The starting design was an antibody Fv that had no well-defined position on its target, a PCI domain-containing protein from Candidatus Lokiarchaeota archaeon. Every structure and outcome here was computed rather than measured.

Target, possibly one domain of the full protein: MILKLKQSEKNRVLIKRTILELGTKYPRIEMKEIAEKCGELPDLIIDVLQKMIKNEEIYAAYFKTSQTVAFNQQANINEIDLLMERYNDWETTRLKKK

Starting design: VH: QVQLQESGPGLVKPSETLSLTCTVSGGSGLRGISYWGWIRQPPGKGLEWIGSINPGGSTYYNPSLKSRVTISVDTSKNQFSLKMNSMTAADTAVYYCARTLPIFYDDGGYPDSGYFDYWGQGTLVTVSS VL: QSALTQPPSVSGAPGQRVAISCTGSSASNVNLDDVHWYQQLPRTAPKLLIYGNKYRESGVPDRFSGSQSGTSASLVITGLQPEDEADYFCQSLDTSLRAPVFGTGTKVTVL

In silico complex, binder last:
């Protein structure tokens, strides 16, 4: 149980990092390609993506029929330092004891 | 954290025009990717979506209200507004502004899954002589 | 008439399980593959609980869950608590109008 929870947290960290990387490289990518890179099911990737968009950690949209993520690639590049700062703050807070 | 606050008159006479304003603070304000909506609730009854506006200024209206509703945005003031003409007693309700989060789209580019994650406190509008 | 119908009320004792249905009418074009749920405490604004049938909003206890089957979506509350006494609304999209549609609402009473 505890080991599975830690692996789930590591998997969410990997998903966020992967989405941010892809969002600066491509204008579009299929959900199945993200799933392959992360070794995770699309439902978890979609949930992480939704929360990233809600929290302004990525500029993107998801197209359900084609199962494709579209990125505002230029916006992600222009704000990469700010997006990475938000990501690093989240990771540090999660690792902080107490 | 996004916060929304409705303002406007609490009393409107029949046949007159309701004018409400929602002030948005926190987050990216009105310059982000969110849609902004108006929802109303007659006392003791259910919720009815009135309309929404996207960051580019395009409006989407409930077809049953479309002929008398106008939603507008002023990004410099972080405000969006509702005007509703020809008010009647049936329009008495609590009016809410809310953020619509259009993350999922169909392949035609229309929002496919919009939910309202932040709401104002609501303002009661009574239509009475 | 609302395109999404809910029972007017349900009740349960503390600790029990209650379920609230959200059913599309045959005359509506509502997509039940993507239903959201709101809690409305007395004299307050609605608060998002569940989005996309099954995803819990941050801070919502895990005793709240959602599911979808056929022509109906459901909100389930397990381990019912006194503070869960509220009105609950489902919401989805009319697929032909691309317009938000709210359910008729359900009052949950904790006995």
């Amino acid at each position: 149980m505890i080991l599975k929870l830690k692996q789930s947290e590591k998997n969410r960290v990997l998903i966020k990092r992967t989405i941010l990387e892809l969002g600066t490289k491509y204008p579009r990518i299929e959900m199945k390609e993200i799933a392959e890179k992360c070794g995770e099911l699309p439902d978890l990737i979609i949930d992480v993506l939704q929360k990233m968009i809600k929290n302004e950690e990525i500029y993107a949209a998801y197209f359900k029929t084609s199962q494709t993520v579209a990125f505002n690639q230029q916006a992600n590049i222009n704000e990469i330092d700010l997006l990475m700062e938000r990501y690093n703050d989240w990771e540090t807070t999660r690792l902080k004891k107490k | 954290q996004v916060q929304l606050q409705e303002s406007g008159p609490g009393l409107v006479k029949p046949s007159e025009t309701l004018s409400l304003t929602c002030t948005v603070s926190g987050g990216s304000g009105l310059r982000g990717i969110s849609y902004w909506g108006w929802i109303r609730q007659p006392p003791g009854k259910g919720l009815e979506w009135i309309g929404s506006i996207n960051p580019g200024g395009s409006t989407y209206y409930n077809p049953s209200l479309k002929s008398r509703v106008t939603i507008s945005v002023d990004t410099s003031k972080n405000q969006f507004s509702l005007k509703m003409n020809s008010m009647t007693a049936a329009d008495t309700a609590v009016y809410y502004c809310a953020r619509t989060l259009p993350i999922f789209y169909d392949d035609g580019g229309y929002p496919d899954s919009g939910y309202f994650d932040y709401w104002g406190q609501g303002t009661l509008v009574t239509v009475s002589s | 008439q609302s395109a999404l119908t809910q029972p007017p009320s349900v009740s349960g004792a503390p600790g029990q399980r209650v379920a609230i249905s959200c059913t599309g009418s045959s005359a509506s074009n509502v997509n039940l593959d993507d239903v959201h749920w709101y809690q409305q405490l007395p004299r307050t604004a609605p608060k998002l609980l569940i989005y996309g049938n099954k995803y819990r909003e941050s801070g919502v206890p895990d005793r709240f869950s959602g599911s979808q089957s056929g022509t109906s979506a459901s909100l389930v509350i397990t381990g019912l608590q006194p503070e869960d006494e509220a009105d609950y609304f489902c919401q989805s999209l009319d697929t032909s109008l691309r317009a938000p549609v709210f359910g008729t609402g359900t009052k949950v009473t904790v006995l």

Numbering is sequential along each chain. Binder residues are marked VH or VL, and unmarked residues belong to the target.

The first trial made the replacement VL Glu57Tyr in CDR-L2, and the model expected binding to fall. Neither version settled into a reliable pose, so contacts could not explain the cost of trading an acid for an aromatic ring. The starting design remained the baseline, the best so far.

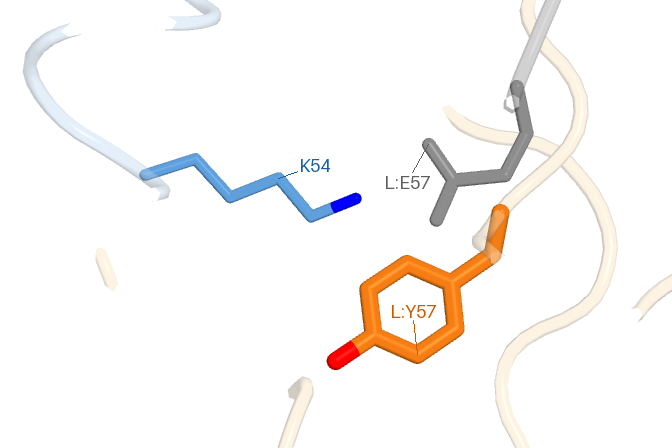
VL Glu57Tyr near target Lys54, with the old side chain in gray, the new one in orange and target residues in blue. The close-ups each come from a single predicted structure, whose polar contacts are dashed; some don't hold up in repeat predictions, and the text doesn't count them.

Trial 2 introduced VH Ser34Phe in CDR-H1, and the complex was predicted to be tighter. A defined pose emerged, with the new ring lying against Lys54 and Glu56. Both have carbon stretches behind their charged tips, which phenylalanine could probably cover better than serine. This became the baseline.

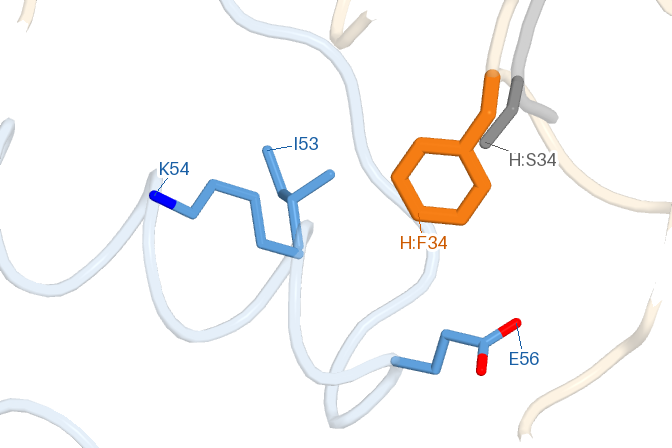
VH Ser34Phe with target Ile53, Lys54 and Glu56.

Trial 3 paired VH Phe34Tyr with VH Phe104Met, and in silico it looked like a major downgrade. The pose became uncertain. VH Phe104, in CDR-H3, had rested on the strand residues Ala61 and Phe63. Losing that flat ring could have been responsible, as could adding a hydroxyl at VH 34.

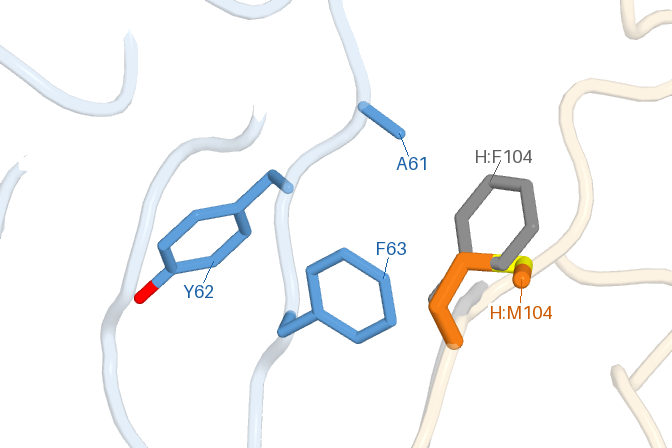
VH Phe104Met with target Ala61, Tyr62 and Phe63.

For trial 4, VL Asp33Trp in CDR-L1, the model expected binding to hold. The aspartate had only grazed Lys64, and the tryptophan found no lasting contact, suggesting a peripheral position. The baseline stayed.

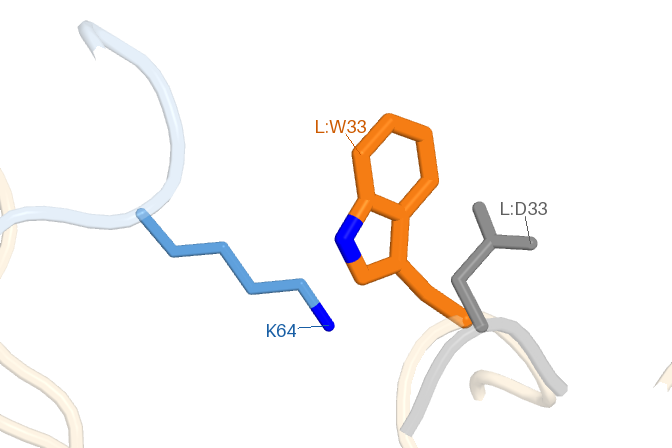
VL Asp33Trp with target Lys64.

Trial 5 combined VH Phe34Trp with VL Asp33Glu, Tyr51Val and Glu57Gln. The complex was predicted to be much looser, and had no dependable pose. In the baseline, the framework residue VL Tyr51 hydrogen-bonded to Asp47 and leaned on Gln50, while VL Glu57 formed a salt bridge with Lys54. Valine lacks that hydroxyl and glutamine that charge, but the larger ring at VH 34 could also have contributed.

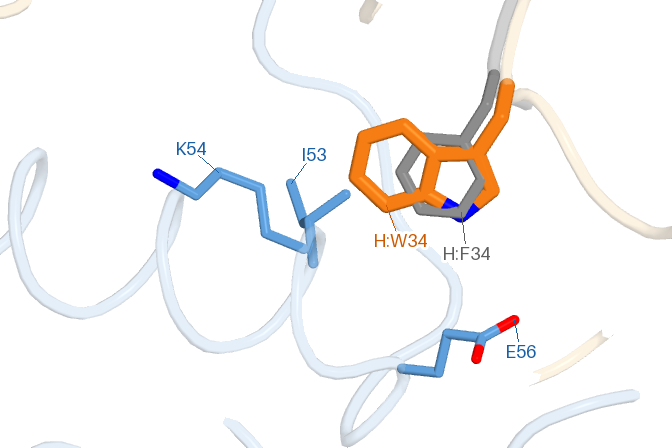
VH Phe34Trp, laid onto the earlier design's pose, with target Ile53, Lys54 and Glu56.

Trial 6 tested VH Tyr115Glu in CDR-H3, a computed downgrade. The tyrosine had packed against Lys54, whereas the glutamate made a salt bridge to it and a hydrogen bond to Gln50. VH Ile33 and VH Ile103 also gained contacts, though VL Asp34 lost its salt bridge to Lys64. Charged groups pay to shed water, so the new bonds may not have made up for the missing ring.

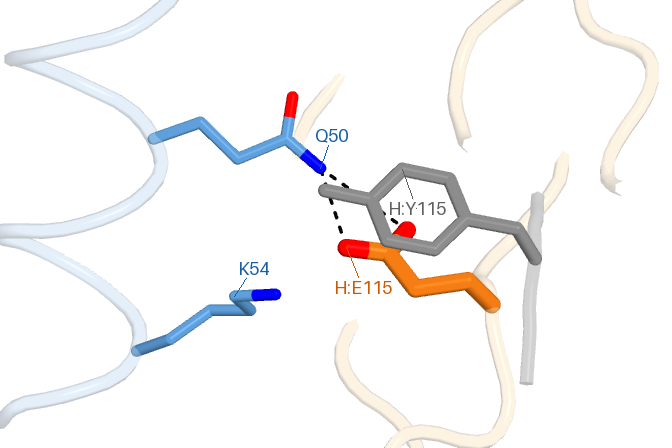
VH Tyr115Glu with target Gln50 and Lys54.

With VH Ser28Pro and VL Tyr55Asp in trial 7, the model expected binding to fall. No clear pose survived. VH Ser28, in CDR-H1, had hydrogen-bonded to Glu56 through both backbone and side chain, and proline has neither an amide hydrogen nor a hydroxyl. VL Tyr55, in CDR-L2, had covered Asp43, Ile46 and Asp47 on a helix and hydrogen-bonded to Asp43. An aspartate there would face two like charges, so either replacement was a plausible cause.

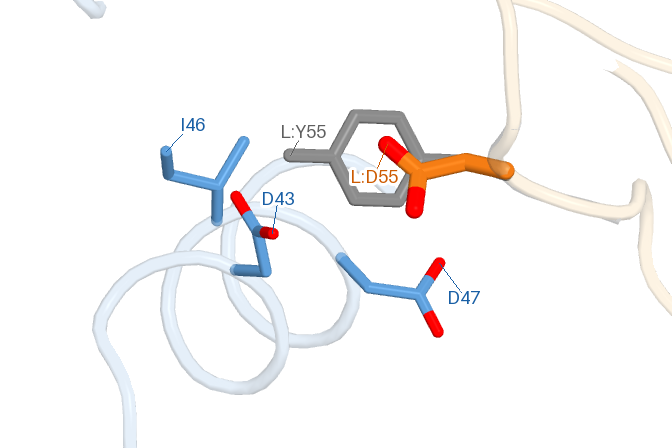
VL Tyr55Asp, laid onto the earlier design's pose, with target Asp43, Ile46 and Asp47.

Trial 8 brought together VH Arg99Asn and Phe104Met with VL Asp33Gly and Glu57Thr, and in silico it looked like a steep downgrade. The model could no longer place the binder reliably. VH Arg99, in CDR-H3, had hydrogen-bonded to the backbone of Lys54, a long reach for asparagine. The ring at VH 104 and the acid at VL 57 went too, leaving the blame unresolved.

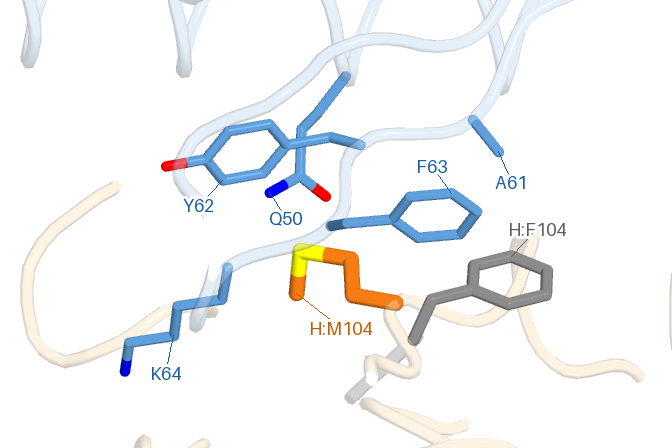
VH Phe104Met with target Gln50, Ala61, Tyr62, Phe63 and Lys64.

Trial 9 made just VH Arg99Asn and VL Tyr51Val, and the complex was predicted to be looser. Again the pose was uncertain. Both replacements shortened side chains that had hydrogen-bonded to the target's helical face, suggesting that at least one of them needed its reach.

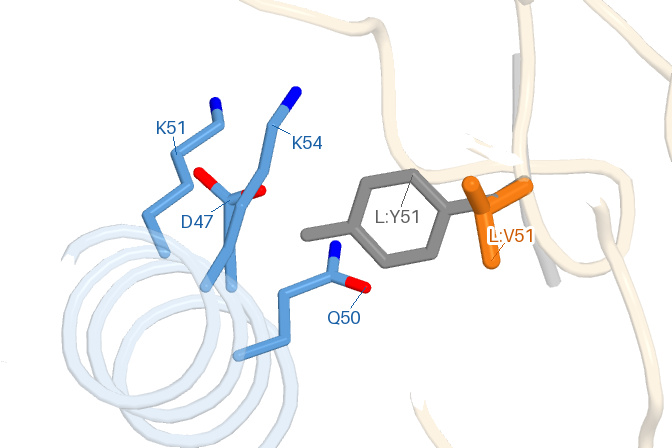
VL Tyr51Val with target Asp47, Gln50, Lys51 and Lys54.

For trial 10, VH Leu101Ser in CDR-H3, the model expected little change in binding. Leucine had packed against Lys54, which serine only brushed. Meanwhile VH Pro102 gained a backbone hydrogen bond to Gln50 and VH Phe104 reached Lys64, perhaps offsetting the loss. The baseline kept its leucine.

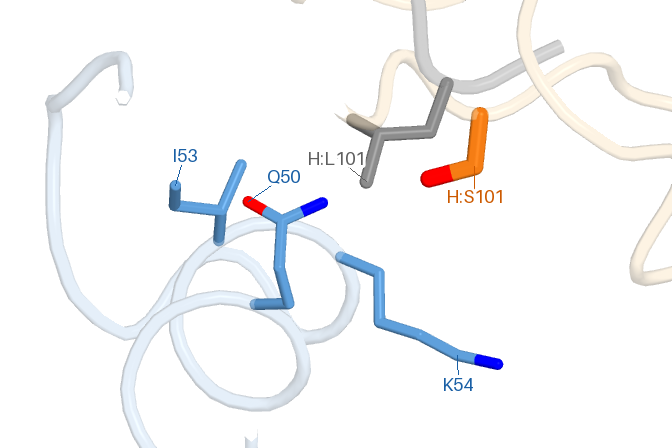
VH Leu101Ser with target Gln50, Ile53 and Lys54.

Trial 11 combined VH Phe34Trp and Asp106Leu with VL Lys54Arg and Tyr55Arg, for a severe computed downgrade. The pose was no longer trustworthy. VH Asp106 had touched Phe63 and hydrogen-bonded to Ser66, bonds that a leucine side chain cannot make. VL Lys54 had formed a salt bridge with Asp43. Two arginines might seem suited to that acidic patch, but any benefit was outweighed in this combination.

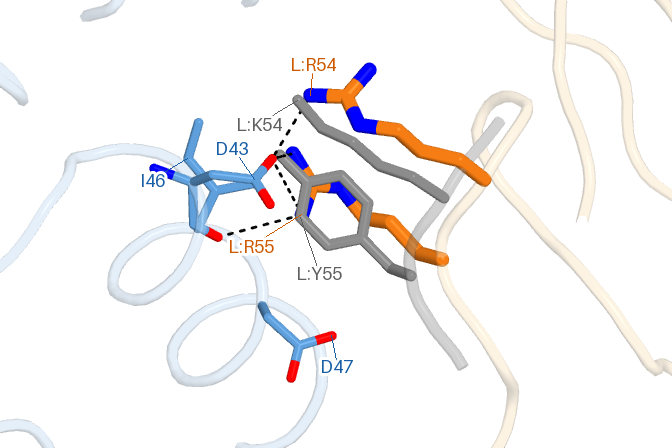
VL Tyr55Arg and VL Lys54Arg with target Asp43, Ile46 and Asp47.

Trial 12 paired VH Phe104Tyr with VL Tyr55Phe, and the complex was predicted to be tighter. The ring at VH 104 moved from Ala61 and Phe63 to Tyr62 and Lys64. VL Phe55 gave up the hydrogen bond to Asp43 but still covered the same helical patch, suggesting that the ring mattered more than its hydroxyl. VH Pro102 and VH Tyr115 gained contacts with Gln50, while the salt bridge from VL Asp34 to Lys64 disappeared. Neither replacement could be credited alone, and both entered the baseline.

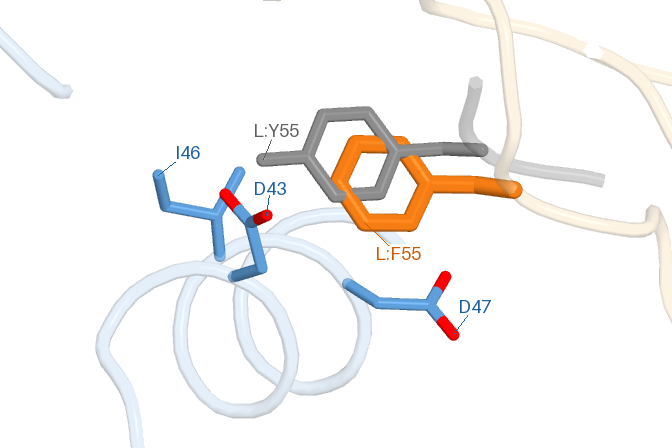
VL Tyr55Phe with target Asp43, Ile46 and Asp47.

For trial 13, VH Tyr104Ser, the model expected binding to fall. Serine still touched Tyr62 and Lys64, and VL Asp34 regained its salt bridge, so the contacts alone did not explain the drop. Presumably the small side chain covered less surface. The tyrosine stayed.

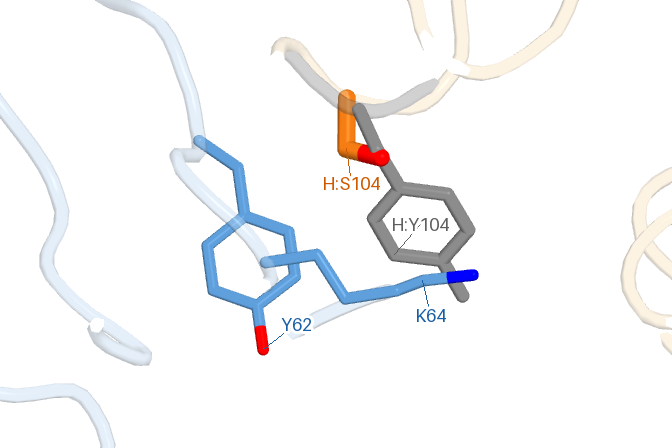
VH Tyr104Ser with target Tyr62 and Lys64.

Trial 14 checked VH Ser28Asp, which in silico looked like a downgrade. The backbone hydrogen bond to Glu56 remained, but the side-chain bond gave way to two negative charges close together. That repulsion probably outweighed the added packing on Glu56 and the return of the VL Asp34 salt bridge.

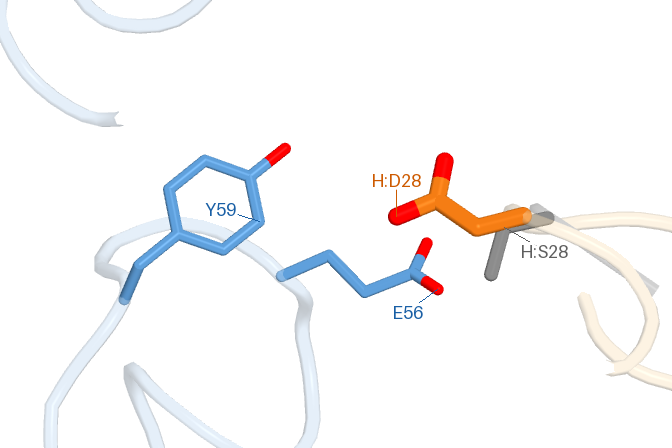
VH Ser28Asp with target Glu56 and Tyr59.

With VH Ser28Asn in trial 15, the complex was predicted to be about as tight as the baseline. Asparagine lost the backbone bond, but its side chain hydrogen-bonded to Glu56 and packed against it. Since it is close to aspartate in size, charge was the likely problem in the previous trial. Serine was retained.

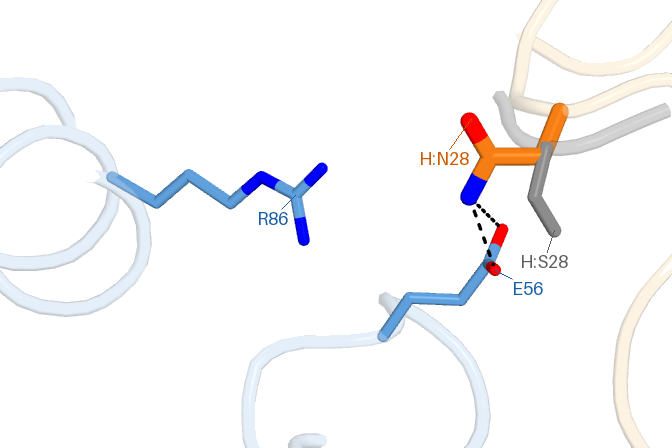
VH Ser28Asn with target Glu56 and Arg86.

For trial 16, VH Ile103Leu in CDR-H3, the model expected binding to rise. Both side chains rested on Gln50, but the pose shifted. VL Asp34 recovered its salt bridge, while VH Tyr115 stopped packing on Gln50 and VH Asp117 on Lys54. Leucine branches farther from the backbone, which may have let the loop settle differently. It joined the baseline.

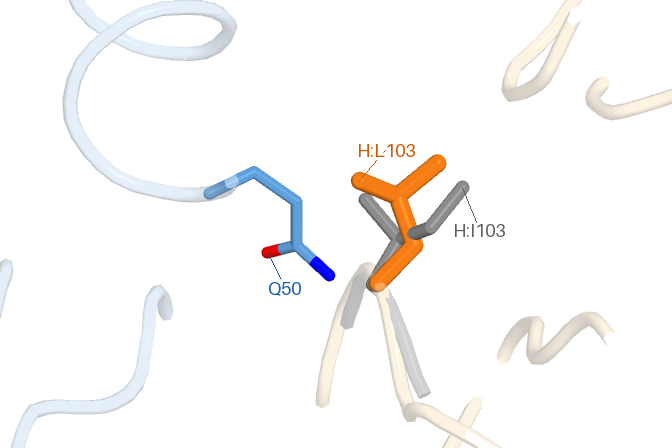
VH Ile103Leu with target Gln50, the old binder laid onto the new pose.

Trial 17 combined VH Ile33Gln, Asn54Asp and Gly114Ala with VL Glu57Asp, and in silico it looked like an upgrade. The pose shifted again. In CDR-H1, VH Ile33 had touched Met84, whereas the glutamine lay against Ile53 and Tyr59 and hydrogen-bonded to the backbone of Ile58 and Ala60. An amide suits such exposed backbone, though its contribution was not isolated. VH 54 lost a faint contact with Asn88, VH 114 had no persistent contact before or after, and VL Asp57 preserved the salt bridge to Lys54. All four were kept.

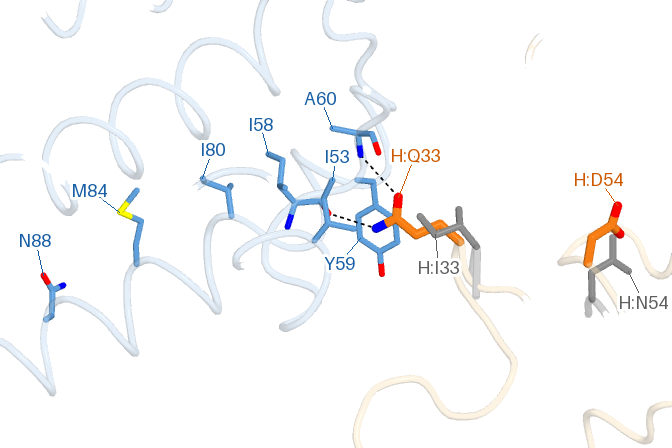
VH Ile33Gln and VH Asn54Asp with target Ile53, Ile58, Tyr59, Ala60, Ile80, Met84 and Asn88.

That design was the best overall, with a confidently modelled interface and far better predicted binding than the start.

Final design: VH: QVQLQESGPGLVKPSETLSLTCTVSGGSGLRGQFYWGWIRQPPGKGLEWIGSIDPGGSTYYNPSLKSRVTISVDTSKNQFSLKMNSMTAADTAVYYCARTLPLYYDDGGYPDSAYFDYWGQGTLVTVSS VL: QSALTQPPSVSGAPGQRVAISCTGSSASNVNLDDVHWYQQLPRTAPKLLIYGNKFRDSGVPDRFSGSQSGTSASLVITGLQPEDEADYFCQSLDTSLRAPVFGTGTKVTVL

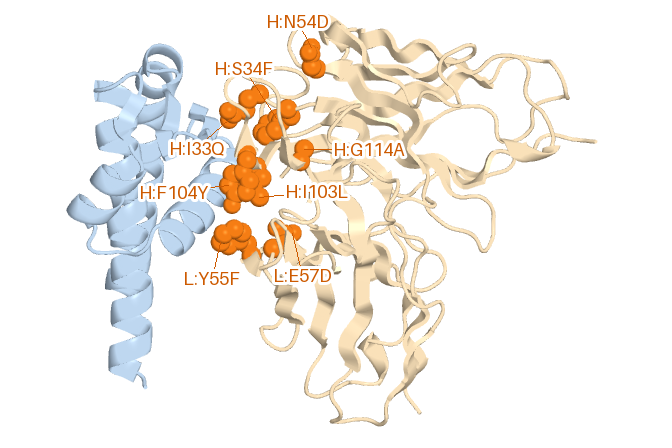
The final complex, with the target in pale blue, the binder in pale orange and side chains that differ from the start as orange spheres.

The predictions favored a binder that spanned the target's helix and neighboring strand. Around Lys54 and Glu56, they favored phenylalanine at VH 34, a neutral hydrogen-bond donor at VH 28 and tyrosine over glutamate at VH 115. In the final model, VL Asp57 and VH Asp117 paired with the charge of Lys54, and VH Arg99 held its backbone.

Along the helix, the preferred design had leucine at VH 103 against Gln50, tyrosine at VL 51 bonding to Asp47, lysine at VL 54 for Asp43 and an aromatic ring at VL 55 over Ile46. Toward the strand, it had tyrosine at VH 104, backbone hydrogen bonds from VH Tyr105 to Tyr62 and Lys64, and glutamine at VH 33 reaching the backbone of Ile58 and Ala60.

The predictions argued against placing an acid beside Glu56, shrinking VH 104 to serine, or shortening VH Arg99 and VL Tyr51 together. Tyrosine or tryptophan at VH 34 and charged residues at VL 55 also fared poorly, though only in combinations. VL 33 and VH 101 were more forgiving, and an extra salt bridge did not by itself ensure better predicted binding.